Side-chain replacements in a nanobody directed at aspartate 1-decarboxylase

The target is bacterial aspartate 1-decarboxylase: MKRYLRAKLHNATVTGKELFYSGSIQLDPDLMDAVGFEPYEIVLVINLANAHRFETYINPGKRGSREVILQGGTARLGEVGDKLIIMSFVWAEALPDKPKVVFLGEGNRIEQ

The starting binder is a nanobody: QVQLQESGGGLVEAGGSLRLSCLGSGLTSRVFAMGWFRQAPGKEREFVASIDLKTGSTNYADSVKGRFTISRDNAKNTVYLQMSSLKPEDTAVYYCAGLLDDDNRVWGQGTQVTVSS

Predicted starting complex, target first:
């Protein structure tokens, strides 16, 4: 049994910070649907602006907002405008399907 | 020990302004953020505004955006909440909060704000 990359959301721009909340990353459900993320899924986040790497869980936000919000302790690990890579993993006995990779453009719009 | 003391609450007519102050004592590099919360009678305490003490970045509840401004005077160890265009719905006890590096919070005693129509 090995741990494999399952899904990757690339170039997500932080749109907000909420320091006085439980530690999480809040994502627009449209972005979650595009990459196959689920509520409360544990993800590894890499902040490209400062090279921080941290684990947190996904808290669904407002659909259609294109918001990416660092909440609680994770808000100390980035700033509005920072670019993130957000990854989830799966344990499997055999090689799973290719990971779903989604790239975001300006305003956290899904790119083709 | 970090201790917080609010002041500046009172009675004000709708459309008016107040400035709340939160004087901190024992503030250290362990305090990463300061903020304001409020609690109306029969309701849960709700977030109002915060300021990141390292970067100066601010955040506001939707219900107060454009009307309230949080600021800090580092020389006086004081955080302010400038409230304008006040509405009866803003009536609450306002609490200052500090966020420590171990995610513990420190609370002040609260100051009453009453907005009359």
């Amino acid at each position: 049994m090995k741990r494999y990359l399952r899904a990757k959301l690339h170039n997500a721009t932080v749109t907000g910070k909420e320091l006085f909340y439980s530690g999480s990353i809040q994502l627009d459900p449209d972005l979650m649907d595009a990459v196959g993320f689920e509520p409360y899924e544990i993800v590894l986040v890499i902040n490209l602006a400062n090279a921080h790497r941290f684990e947190t869980y996904i808290n669904p936000g407002k659909r259609g907002s294109r918001e990416v919000i660092l909440q609680g302790g994770t808000a100390r690990l980035g700033e509005v405008g920072d670019k993130l890579i957000i990854m989830s993993f799966v344990w499997a006995e055999a090689l799973p399907d290719k990971p779903k990779v989604v790239f975001l453009g300006e305003g956290n719009r899904i790119e083709q | 020990q970090v201790q917080l003391q609010e002041s500046g609450g009172g009675l004000v007519e709708a459309g008016g302004s107040l400035r709340l102050s939160c004087l901190g004592s024992g503030l250290t590099s362990r305090v990463f953020a300061m903020g304001w919360f409020r609690q109306a009678p029969g309701k849960e305490r709700e977030f109002v505004a915060s300021i990141d003490l390292k970067t100066g970045s601010t955040n506001y509840a939707d219900s107060v955006k454009g009307r309230f401004t949080i600021s800090r005077d580092n020389a006086k160890n004081t955080v302010y909440l400038q409230m304008s265009s006040l509405k009866p719905e803003d009536t609450a006890v306002y609490y200052c909060a500090g966020l420590l590096d171990d995610d513990n919070r420190v609370w002040g005693q609260g100051t009453q704000v009453t907005v009359s129509s």

The site comprises target residues Gly16, Lys17 and Glu18 in a strand, Ala75 and Arg76 in a helix, and Leu19, Phe20, Gly72, Glu79 and Val80 in loops. Numbering runs sequentially along each chain, without an antibody scheme. All structures and binding outcomes here are computed, not measured. Each candidate is made by replacing binder residues in the incumbent, the best design so far.

The first candidate has glycine in place of Ser57 in CDR2 and tyrosine in place of Leu99 in CDR3. The starting nanobody cannot be placed reliably on the target, so the old contacts are unknown. Following these replacements, predicted binding is worse than the incumbent's. The candidate is also unplaced, leaving no contacts to explain the decline.

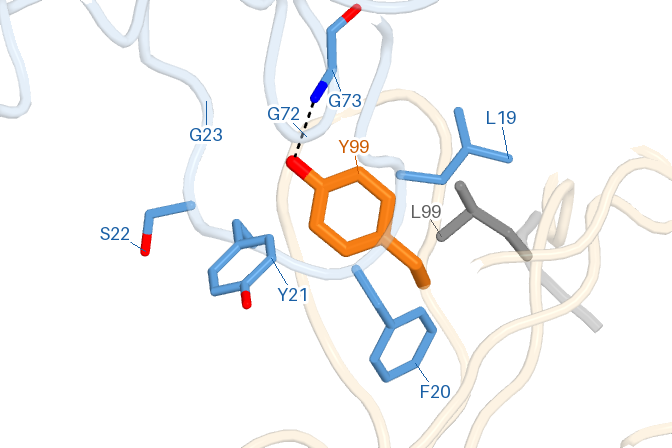
Tyrosine in place of Leu99 near target Leu19, Phe20 and Tyr21, with the old side chain gray, the new one orange and target residues blue. Dashes in these pictures mark polar contacts in a single prediction; only those that persist from model to model count as bonds in the text.

The second candidate has leucine in place of Phe32 in CDR1 and glycine in place of Arg105 in CDR3, again with no known contacts. With these changes, affinity is expected to decrease. No dependable structure shows why.

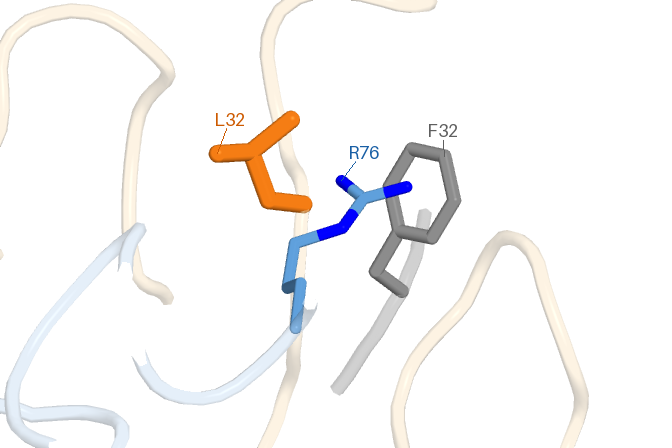
Leucine in place of Phe32, near target Arg76.

Next come tyrosine in place of Ser57 and lysine in place of Arg105, still in the unplaced starting design. If both are made, predicted binding is greatly improved, and this candidate becomes the incumbent. A defined complex emerges, with Tyr57 against target Lys17 and Val80, and Lys105 against target Phe20. An aromatic ring plausibly offers packing surface that serine lacks, although this comparison cannot apportion the credit.

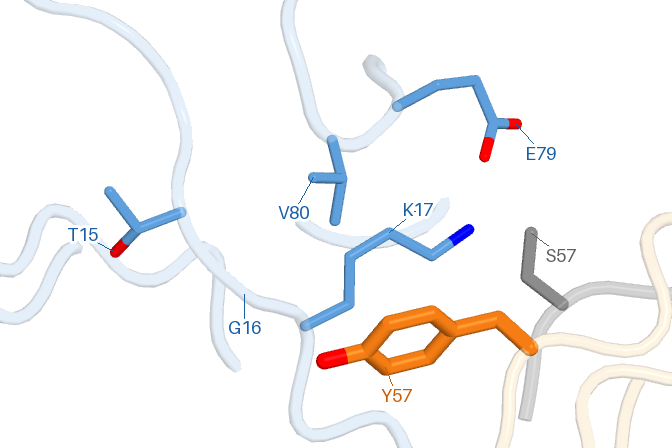
Tyrosine in place of Ser57, near target Lys17, Glu79 and Val80.

The fourth candidate has serine in place of Phe32, which rests on target Arg76, and glutamine in place of Tyr57, which meets target Lys17 and Val80. The computed verdict is strongly unfavorable. The binder no longer settles in a clear position, perhaps because polar side chains cannot supply the packing of the rings.

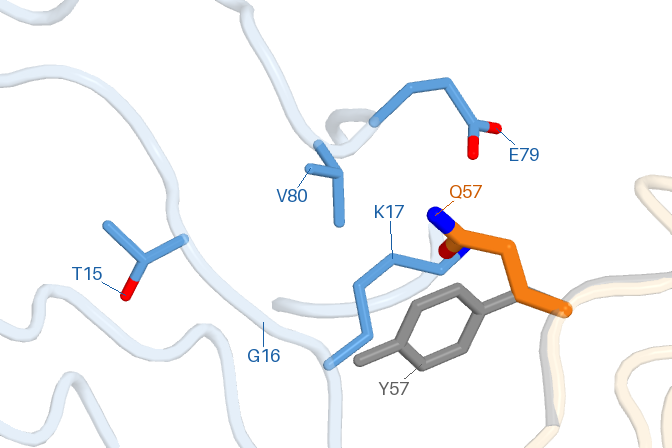
Glutamine in place of Tyr57, laid onto the earlier design's pose near target Lys17 and Val80.

The fifth has glutamate in place of Ser50, a CDR2 residue touching target Phe20. Its modelled engagement with the target intensifies, making it the incumbent. Glu50 lies along target Glu18, Leu19 and Phe20 and hydrogen-bonds to the backbone of Leu19 and Phe20. Carboxylates are good acceptors for backbone amides, which probably outweighs the loss of packing between binder Asp52 and target Leu19.

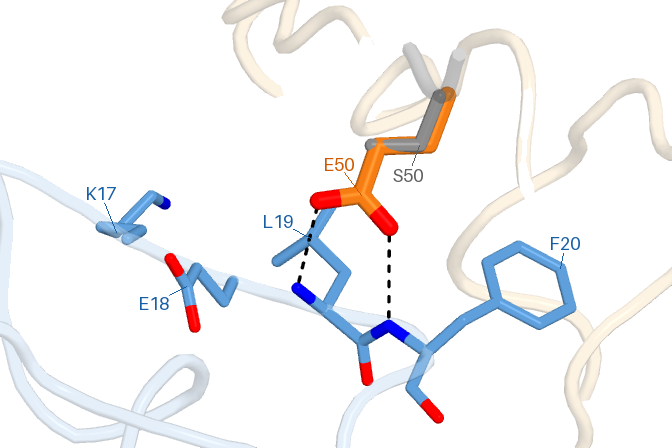
Glutamate in place of Ser50, beside target Glu18, Leu19 and Phe20.

The sixth candidate carries lysine in place of Asp52 in CDR2 and tyrosine in place of Leu99. Asp52 forms a salt bridge with target Lys17, close to the similarly charged target Glu79, while Leu99 contacts target Leu19 and Phe20. Following these replacements, the target is predicted to be bound far worse, and no reliable complex forms. Charge reversal, crowding by tyrosine or both may be responsible.

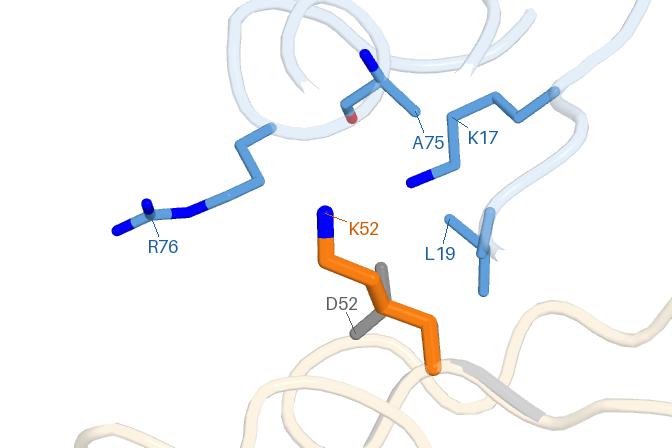
Lysine in place of Asp52, laid onto the earlier design's pose near target Lys17, Leu19 and Arg76.

The seventh has leucine in place of Glu50 and valine in place of Leu99, both of which contact target Leu19 and Phe20. In that event, computed affinity falls sharply, and the binder's position becomes uncertain. Leucine cannot make glutamate's side-chain hydrogen bonds, and valine has less reach than leucine, so either could contribute.

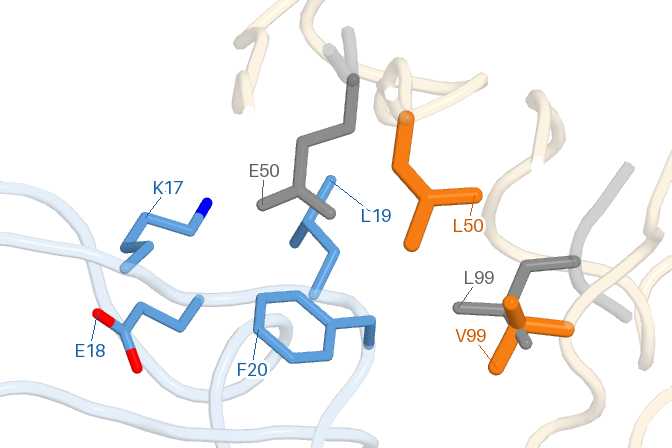
Leucine in place of Glu50 and valine in place of Leu99, beside target Lys17 through Phe20.

The eighth has tryptophan in place of Tyr57, which in the incumbent packs against target Lys17 and Val80 and hydrogen-bonds to the Lys17 backbone. If this replacement is made, predicted binding is essentially untouched, so tyrosine stays. Tryptophan keeps those interactions and reaches target Gly16, while binder Asp52 regains target Leu19. Either ring apparently does the job, and the added contact brings no clear benefit.

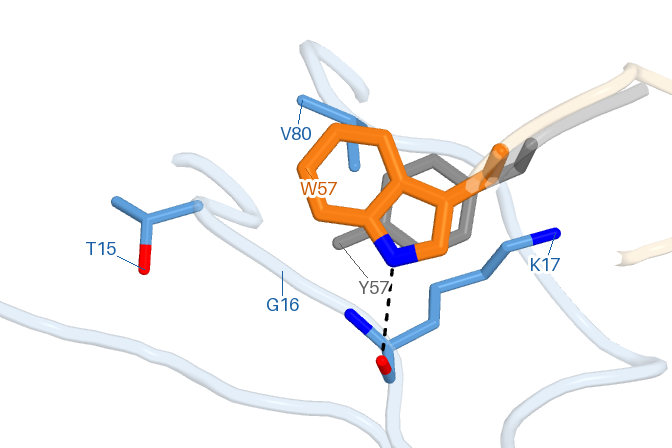
Tryptophan in place of Tyr57, near target Gly16, Lys17 and Val80.

The ninth candidate has glutamine in place of Phe32 and glutamate in place of Tyr57, changing the ring on target Arg76 and the ring on target Lys17 and Val80. Here the predicted verdict is heavily unfavorable. Gln32 only grazes Arg76, and Glu57 forms a salt bridge with Lys17 but sits near the negative target Glu79. Elsewhere, binder Ala33 gains target Phe20, and binder Asp52 gains target Leu19 and is no longer close to Glu79. These gains seem a poor exchange for aromatic packing.

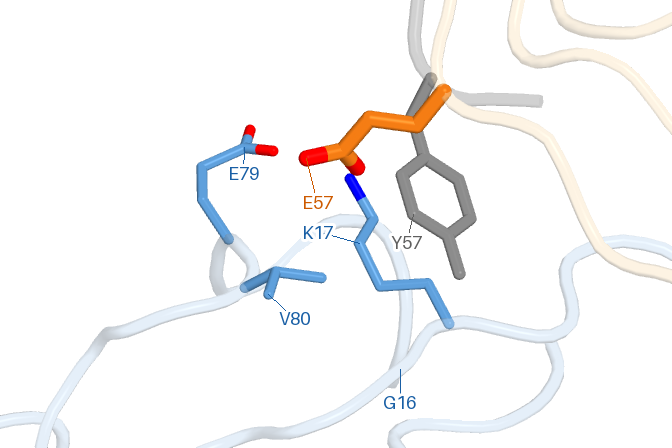
Glutamate in place of Tyr57, near target Lys17, Glu79 and Val80.

The tenth puts serine in place of both Glu50 and Tyr57, each of which hydrogen-bonds to the target backbone. Its modelled engagement fades markedly, and no trustworthy placement remains. It differs from the well-placed third candidate only at position 57, which suggests that the tyrosine matters and that Lys105 alone cannot establish the complex.

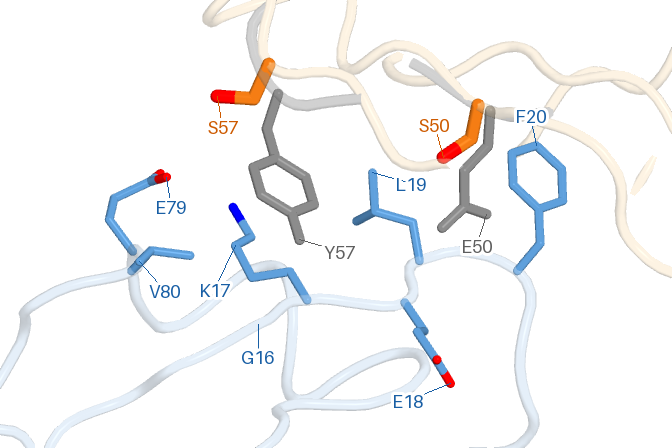
Serine in place of Glu50 and Tyr57, near target Gly16 through Phe20, Glu79 and Val80.

The eleventh has only lysine in place of Asp52, the salt-bridge partner of target Lys17. Following this replacement, binding is expected to be far worse than the incumbent's. The complex loses its definition, probably because an attraction to Lys17 becomes a repulsion. This change alone could therefore account for the sixth candidate's result.

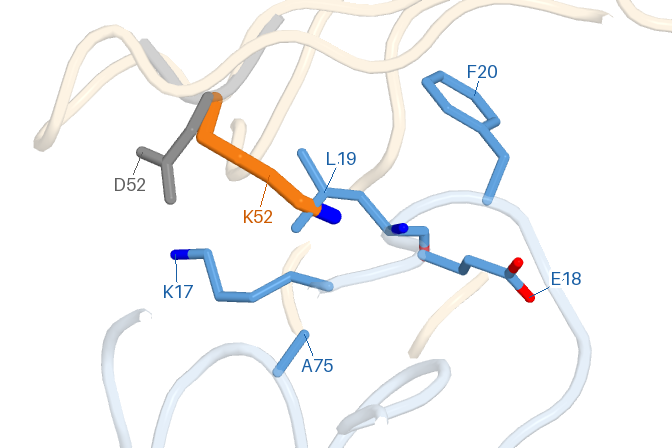
Lysine in place of Asp52, laid onto the earlier design's pose near target Lys17, Glu18 and Leu19.

The twelfth candidate has tryptophan in place of Phe32, which lies on target Arg76, and glutamate in place of Asp52, which pairs with target Lys17. With both changes, predicted affinity increases, giving a new incumbent. Trp32 spans target Leu19 and Arg76, while Glu52 keeps the salt bridge and remains near target Glu79. A backbone hydrogen bond from binder Asp101 to Arg76 is lost. The broader ring may supply the gain, but neither replacement is examined alone.

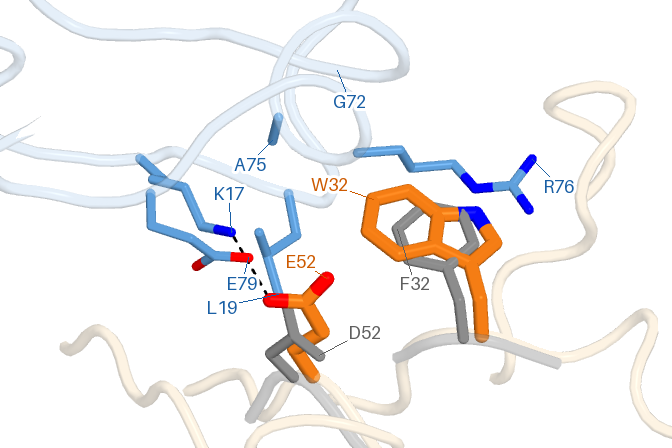
Tryptophan in place of Phe32 and glutamate in place of Asp52, near target Lys17, Leu19, Arg76 and Glu79.

The thirteenth has tryptophan in place of Leu99, which nestles against target Leu19 and Phe20. If this change is made, modelled binding is compromised. Trp99 retains those partners and adds target Tyr21, but binder Glu50 loses its packing against target Glu18. The bulky ring may disturb the neighboring fit.

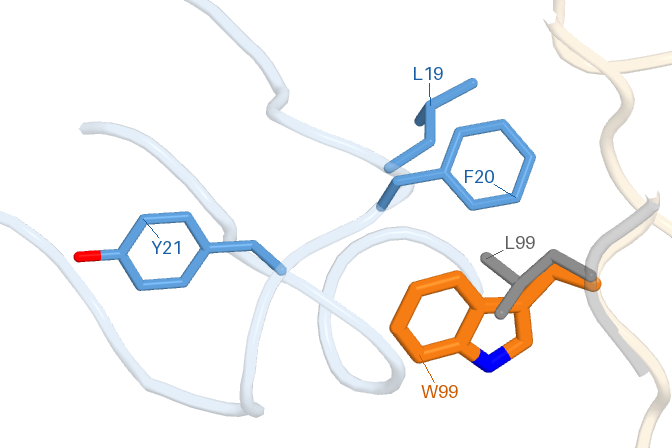
Tryptophan in place of Leu99, beside target Leu19, Phe20 and Tyr21.

The fourteenth has aspartate in place of Glu50, which bonds to the backbone of target Leu19 and Phe20, and glutamine in place of Tyr57, which covers target Lys17 and Val80. For this pair, the computed verdict is strongly unfavorable. Asp50 still touches Leu19 and Phe20 but loses the backbone bonds and target Glu18, presumably for lack of reach. Gln57 hydrogen-bonds to target Lys17 and Glu79 without the ring's packing. Either loss could matter.

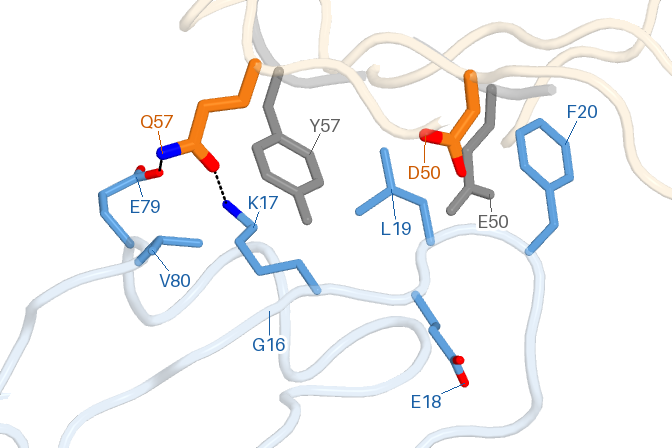
Aspartate in place of Glu50 and glutamine in place of Tyr57, near target Lys17, Leu19, Phe20 and Glu79.

The fifteenth has tyrosine in place of Glu50, alongside target Glu18, Leu19 and Phe20. Its predicted engagement fades steeply, and the binder cannot be positioned with confidence. A rigid ring probably fits poorly where a flexible carboxylate reaches the backbone.

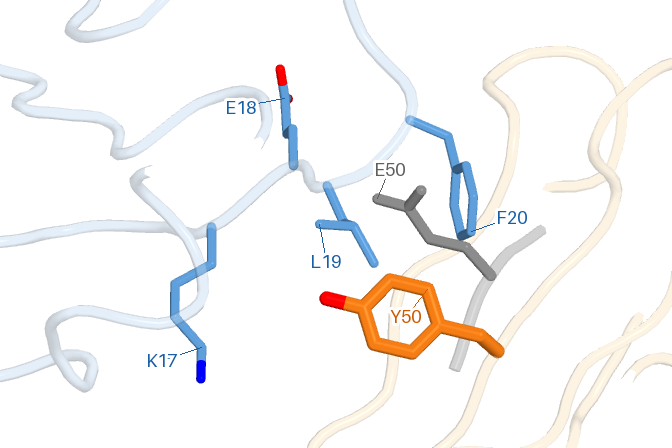
Tyrosine in place of Glu50, beside target Lys17 through Phe20.

The sixteenth has proline in place of Ile51, a CDR2 residue that just brushes target Leu19, and arginine in place of Lys105, which leans on target Phe20. Following these replacements, the target is predicted to be bound far worse, with no dependable complex. Proline may distort the backbone between Glu50 and Glu52, or arginine may suit Phe20 less well; the effects cannot be separated.

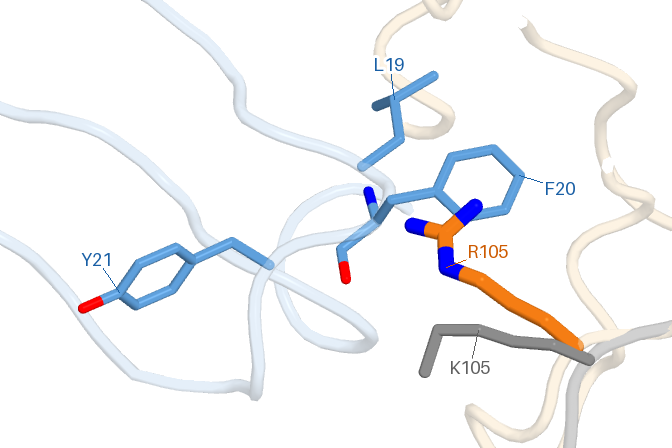
Arginine in place of Lys105, laid onto the earlier design's pose near target Leu19, Phe20 and Tyr21.

The best design overall is the twelfth candidate, which carries Trp32, Glu50, Glu52, Tyr57 and Lys105. Its interface is confidently modelled, and its predicted binding is far better than that of the starting nanobody.

Its sequence is: QVQLQESGGGLVEAGGSLRLSCLGSGLTSRVWAMGWFRQAPGKEREFVAEIELKTGYTNYADSVKGRFTISRDNAKNTVYLQMSSLKPEDTAVYYCAGLLDDDNKVWGQGTQVTVSS

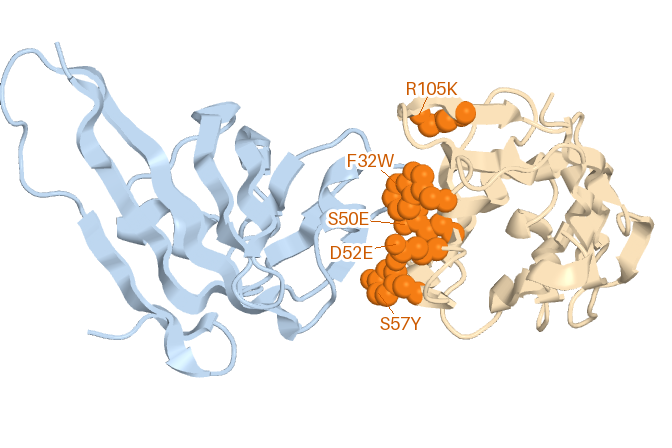
The whole final complex, with the target pale blue, the binder pale orange and side chains that differ from the start as orange spheres.

The predictions favor a binder that surrounds target Leu19 and Phe20 with nonpolar surface. Binder Trp32, Ala33 and Leu99 meet Leu19, while Ala97, Leu99, Lys105 and framework Phe37 meet Phe20. Around this core they favor glutamate at binder position 50, long enough to hydrogen-bond to the target backbone, and an acid at 52 to pair with target Lys17. Tyrosine or tryptophan suits position 57, against target Lys17 and Val80, and an aromatic ring appears to suit position 32, against target Arg76, although positions 32 and 105 are never varied alone.

The predictions disfavor lysine at 52, serine or tyrosine at 50, serine at 57 and tryptophan at 99. Paired replacements also cast doubt on leucine or aspartate at 50, nonaromatic polar residues at 32 and 57, and proline at 51. An added contact or salt bridge does not by itself improve predicted binding, especially when it comes at the cost of aromatic packing or hydrogen bonds to the target backbone.